# Editing a nanobody against dCTP deaminase

The starting design was a nanobody (VHH) of 115 residues, modelled against dCTP deaminase from Catalimonadaceae. The target sequence may represent just one domain of the enzyme.

Target sequence: MILSGKSIEAKLGKDIIIEPFRKEQLNPNSYNLRLHEDLLIYDKQVLDMKTENTAQKITIPEEGLLLEKDKLYLGRTLEFTETHNYVPMLEGRSSIGRLGLFVHITAGFGDVGFSGFWTLEMFCVQPIRIYAGVEICQIFYHSIEGVYEAYHSKKYQHNKGIQPSMLYKDFEK

Starting nanobody: EVQLVESGGGLVQAGESLRLSCAASGSIKGILSMGWYRQPPGKQREGVAAINYDGSTIYAESVKGRFAISKANAKNTVYLQMNSLRPEDTAVYYCKVIDDEGLYWGQGTQVTVSS

The nanobody engaged the target through its framework as well as its three CDR loops (numbering is sequential along each chain, not by an antibody scheme). In the framework, Tyr37 lay against target Gly13 and hydrogen-bonded to target Glu19. Binder Gln44 hydrogen-bonded to target Asp15, and binder Gly47 paired its backbone with that of target Gly13.

Leu32 of CDR1 rested on target Phe117, while Asn52 and Ile58 of CDR2 met target Pro20 and Phe21, respectively. In CDR3, Lys96 formed a salt bridge with target Glu19, Ile98 and Leu103 covered target Phe80, and Asp100 hydrogen-bonded to target His36 and Arg76.

All structures and binding effects here were computed, not measured. Each trial modified the working design, meaning the best one so far, and was compared with it.

## Trial 1: L32I/S56Q/E101Y

Binder Leu32 lay on target Phe117, Ser56 in CDR2 had no regular partner, and Glu101 in CDR3 only grazed target Phe117, Asn159 and Lys160. With all three replaced, predicted binding was weaker.

The variant could not be placed reliably on the target, so its contacts were unknown. Isoleucine branches closer to the backbone than leucine and may have fitted less well, but no single edit could be blamed. The starting design was retained.

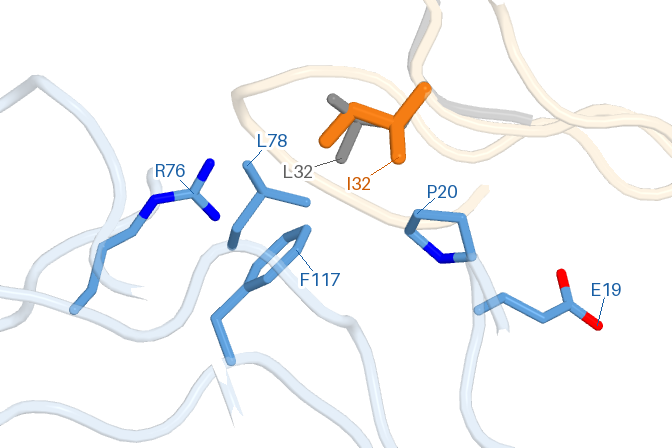
L32I near target Pro20, Leu78 and Phe117, with the old side chain in gray, the new one in orange and target residues in blue. Only one of the repeated predictions is pictured each time, with dashes for its possible hydrogen bonds; some don't hold up in repeat predictions, and the text doesn't count them.

## Trial 2: G102Y

Gly102, in the binder's CDR3, made only faint contact with target Phe117. A tyrosine there was expected to hurt binding.

No dependable pose emerged, and the edit was dropped. Glycine permits backbone shapes that other residues resist, so the loop may have needed to readjust around the tyrosine.

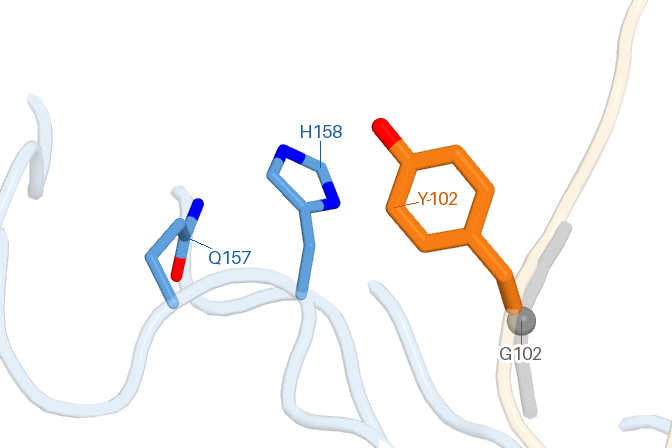
G102Y beside target Gln157 and His158.

## Trial 3: I98V/G102Y/Y104R

All three edits fell in CDR3. Binder Ile98 touched target Glu19 and Phe80, Gly102 skimmed target Phe117, and Tyr104 had no consistent contact. Predicted binding was essentially unchanged.

The shorter Val98 kept Glu19 but lost Phe80. Tyr102 now lay against target Lys160 and hydrogen-bonded to it, while Arg104 found no partner. Elsewhere, binder Lys96 packed against target Glu19 and binder Asn52 left target Pro20. Gains and losses may have cancelled, and tyrosine at 102 was apparently tolerable in this company. None of the edits was kept.

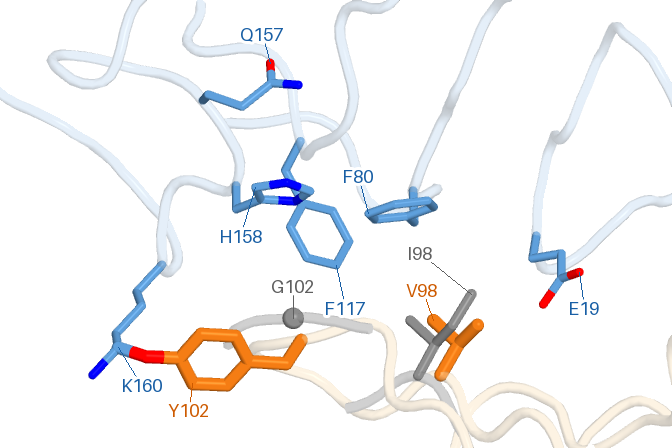
I98V and G102Y with target Glu19, Phe80, Phe117 and Lys160.

## Trial 4: D99Y/G102I

Asp99 and Gly102 of the binder's CDR3 both just brushed target Phe117. Predicted binding became much weaker with this pair of edits.

The variant's position on the target was uncertain. Two bulkier residues in one short loop may have distorted it, though their effects could not be separated. The working design stayed as it was.

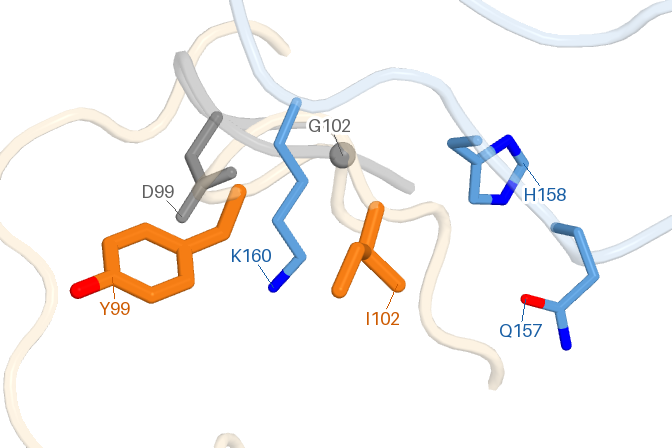
D99Y and G102I near target Gln157, His158 and Lys160.

## Trial 5: L32E/N52E/Y104L

Binder Leu32 and Asn52 sat against target Phe117 and Pro20, respectively, while Tyr104 had no steady partner. The combination was expected to hurt binding.

It yielded no trustworthy arrangement of the two chains and was discarded. One possible reason was that two carboxylates, which are costly to strip of water, replaced neutral side chains facing nonpolar rings.

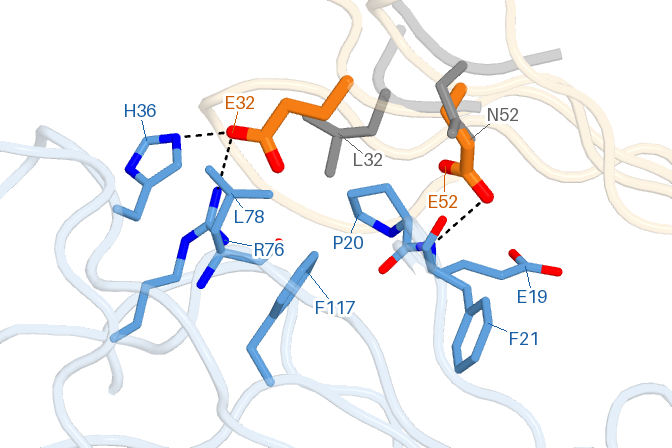
L32E and N52E among target Glu19, Pro20, Phe21 and Phe117.

## Trial 6: N52K

This edit put a lysine in place of CDR2's Asn52, which lay on target Pro20. The result was far weaker predicted binding.

The docking was again unresolved, but this time one edit was responsible. A long, charged side chain probably suited the surface around Pro20 less well than a compact, neutral amide. Asn52 remained.

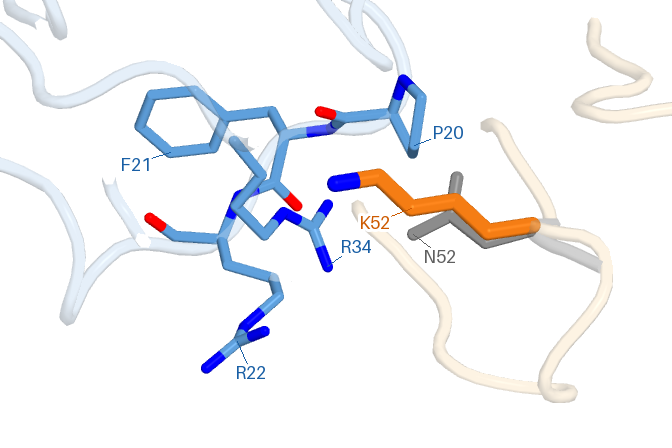
N52K, with the variant laid onto the earlier design's pose, near target Pro20, Phe21, Arg22 and Arg34.

## Trial 7: I58T/D100M

Binder Ile58 rested on target Phe21. Binder Asp100 hydrogen-bonded to target His36 and made a backbone hydrogen bond with target Arg76. Predicted binding weakened when both were changed.

No pose was firm enough to read. Threonine offers an aromatic ring less nonpolar surface than isoleucine does, and methionine lacks aspartate's hydrogen-bonding oxygens, so either edit could have contributed. Neither was carried forward.

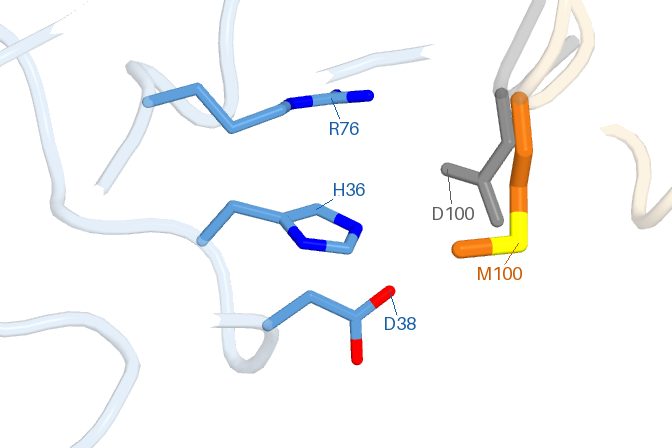
D100M, with the variant laid onto the earlier design's pose, near target His36, Asp38 and Arg76.

## Trial 8: N52D/D100S/L103I

Binder Asn52 touched target Pro20, Asp100 bonded to target His36 and Arg76, and Leu103 lay on target Phe80. Together, the three edits were expected to hurt binding.

The complex could not be modelled with confidence, and the set was rejected. Every charged replacement for Asn52, of either sign, had now appeared in a poorer design. That suggested a preference for neutrality, although only lysine was tested alone.

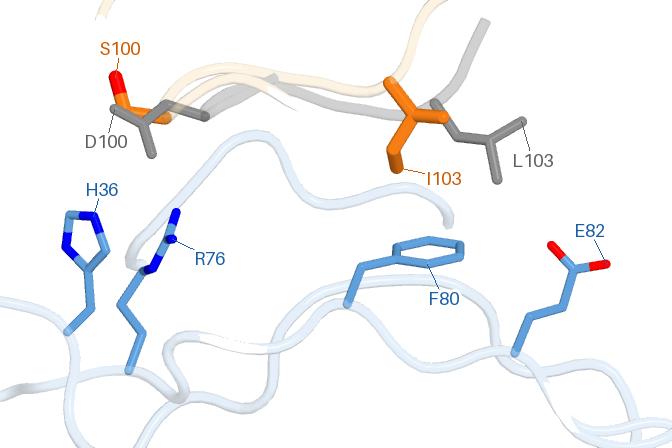
D100S and L103I with target His36, Arg76, Phe80 and Glu82.

## Trial 9: G30R

Gly30, in the binder's CDR1, had no lasting contact with the target. Arginine at this position made predicted binding much stronger.

Arg30 formed a salt bridge with Glu37 on a target loop, and binder Lys96 additionally packed against target Glu19. The long, positive side chain probably helped by reaching an acidic group that glycine could not, without displacing an existing contact. This variant became the working design.

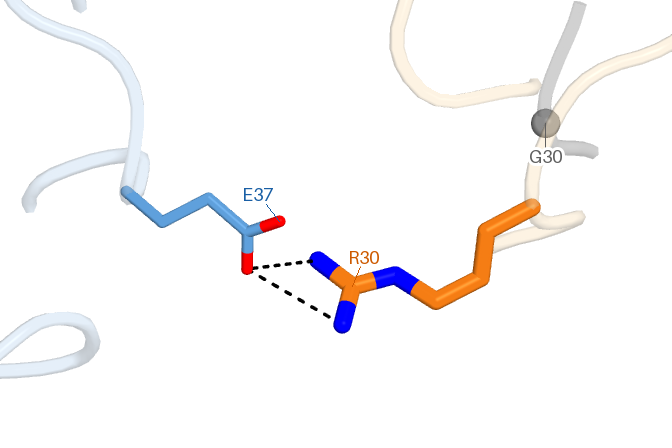
G30R and target Glu37.

## Trial 10: I98V/E101Y

Binder Ile98 contacted target Glu19 and Phe80, while Glu101 lightly touched target Arg76, Phe117 and the stretch from Asn159 to Gly161. On the Arg30 background, this pair was expected to help binding.

Val98 kept only its Glu19 contact, and Tyr101 merely grazed target Phe117, Asn159 and Lys160. The contacts did not explain the gain. Each edit had appeared earlier in a combination that brought no improvement, so their value may have depended on context. Both were carried forward.

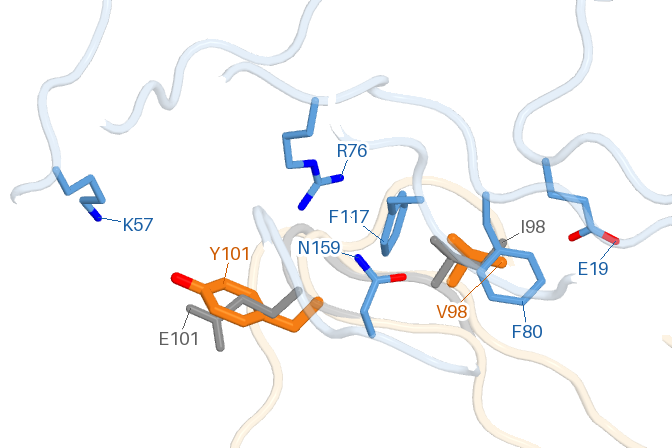
I98V and E101Y with target Glu19, Arg76, Phe80, Phe117 and Asn159.

## Trial 11: D54T/K96Y

Asp54 in the binder's CDR2 had no regular partner, whereas Lys96 lay against target Glu19 and formed a salt bridge with it. Predicted binding was much weaker after the two edits.

Thr54 stayed out of contact. Tyr96 still touched Glu19, but offered a neutral hydrogen bond in place of the charge pair. Binder Tyr37 also lost its bond to Glu19, and binder Glu46 came away from target Lys14. A new hydrogen bond from binder Tyr53 to target Arg34 did not compensate. Disruption around Glu19 was the likeliest cause, and both edits were dropped.

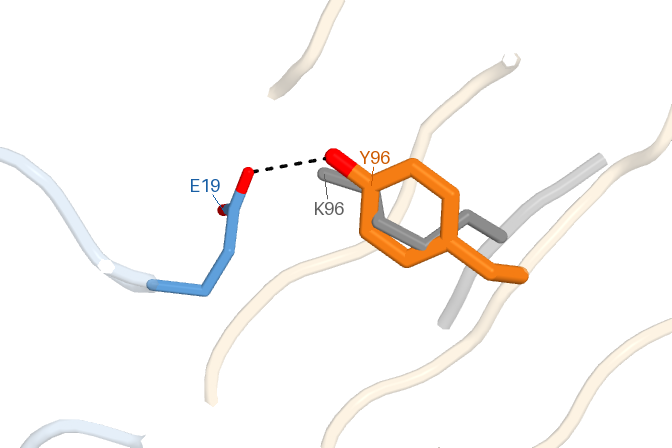
K96Y and target Glu19.

## Trial 12: S33G/L103K

In the working design, Ser33 of CDR1 hydrogen-bonded to target Glu19 and touched target Pro20, while binder Leu103 covered target Phe80. These edits were expected to hurt binding greatly.

Gly33 lost both contacts. Lys103 stayed on Phe80 and added a salt bridge to target Glu82, but binder Gln44 lost its bond to target Asp15. The new charge pair probably could not repay the lost cover over Glu19 and Pro20, though the lysine may itself have been costly. The working design was unchanged.

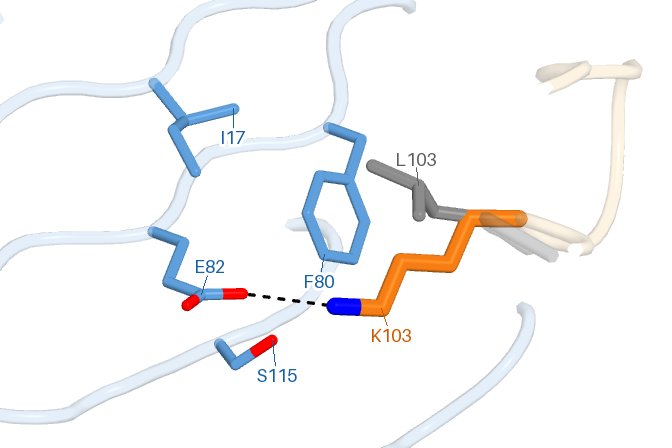
L103K with target Ile17, Phe80, Glu82 and Ser115.

## Trial 13: S33H/Y53D/L103P

Binder Ser33 engaged target Glu19 and Pro20, Tyr53 in CDR2 had no consistent contact, and Leu103 sat on target Phe80. With all three changed, predicted binding was stronger.

His33 lay against both Glu19 and Pro20, without serine's hydrogen bond. Pro103 preserved the Phe80 contact, and Asp53 had no steady partner. The histidine ring may have filled its site better, and proline may have stiffened CDR3, but neither effect was isolated. All three edits entered the working design.

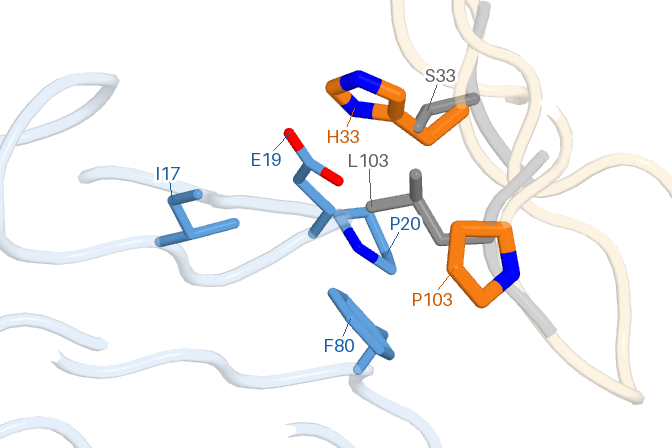
S33H and L103P with target Ile17, Glu19, Pro20 and Phe80.

## Trial 14: D100W

Binder Asp100 lay against target His36, hydrogen-bonded to it and kept its backbone bond with target Arg76. It also sat near the like-charged target Glu37. Substituting tryptophan weakened predicted binding.

Trp100 spread over target His36, Glu37 and Leu78, hydrogen-bonded to Glu37, and made backbone bonds with His36 and Arg76. However, binder Arg30 lost its salt bridge to Glu37, and binder Val98 left target Glu19. The large ring probably competed with Arg30 for the same glutamate. Asp100 was retained.

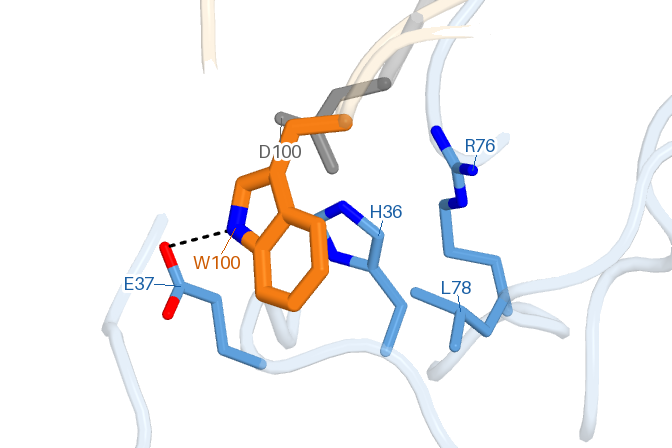
D100W with target His36, Glu37, Arg76 and Leu78.

## Trial 15: P103Y

Binder Pro103 rested on target Phe80. Tyrosine in its place was expected to hurt binding.

Tyr103 reached target Phe80, Phe117 and Lys160 and hydrogen-bonded to target His158. Binder Tyr37, Lys96 and Asp100 also gained contacts. Yet binder Arg30 again lost its bridge to target Glu37, Val98 left target Glu19, and Asp100 no longer packed against target His36. The larger residue may have shifted the nanobody away from more valuable interactions, and the edit was not kept.

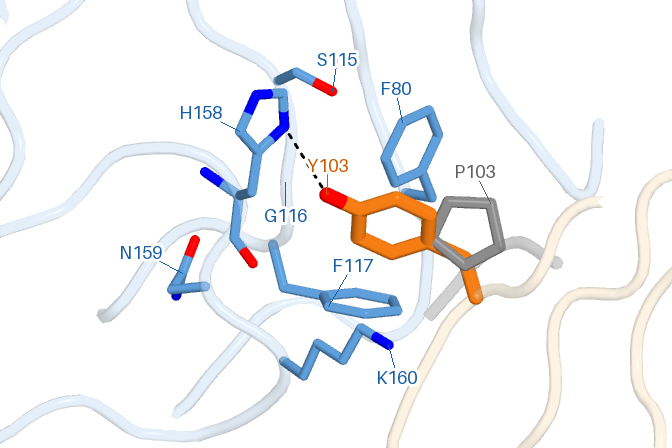
P103Y with target Phe80, Phe117, His158 and Lys160.

## The final design

The best design overall was that of trial 13, carrying G30R/S33H/Y53D/I98V/E101Y/L103P. Its predicted binding was much stronger than that of the start, and its interface was modelled with confidence.

Final nanobody: EVQLVESGGGLVQAGESLRLSCAASGSIKRILHMGWYRQPPGKQREGVAAINDDGSTIYAESVKGRFAISKANAKNTVYLQMNSLRPEDTAVYYCKVVDDYGPYWGQGTQVTVSS

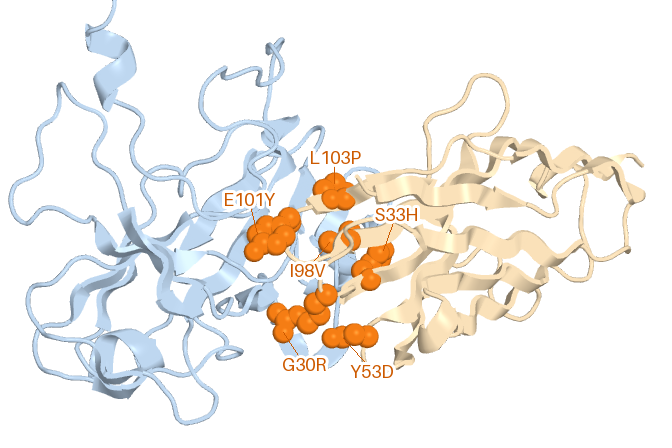
The whole final complex, with the target in pale blue, the binder in pale orange and side chains that differ from the start as orange spheres.

## What this target wants from a binder

The predictions favored positive side chains opposite two target glutamates: binder Arg30 for Glu37 and binder Lys96 for Glu19. Only the arginine's benefit was shown by a single edit. Glu19, on a target strand, was also surrounded by binder His33, Tyr37 and Val98, so it appeared to reward close packing as well as charge pairing.

Nonpolar side chains suited the nearby hydrophobic surfaces. In the final model, binder Leu32 lay on target Pro20 and Leu78, Ile58 on target Phe21, and the compact Pro103 on target Phe80. Small polar residues served elsewhere: neutral Asn52 bonded to the backbone of target Phe21, and Asp100 to target His36 and Arg76. Framework Tyr37, Glu46 and Gly47 held the target around Gly13, Lys14 and Ile17.

The predictions argued against charge at binder position 52, against large aromatics at 100 or 103, and, less firmly, against bulk at 102 or stripping the side chain from 33. Extra contacts did not improve predicted binding when they came at the expense of either salt bridge.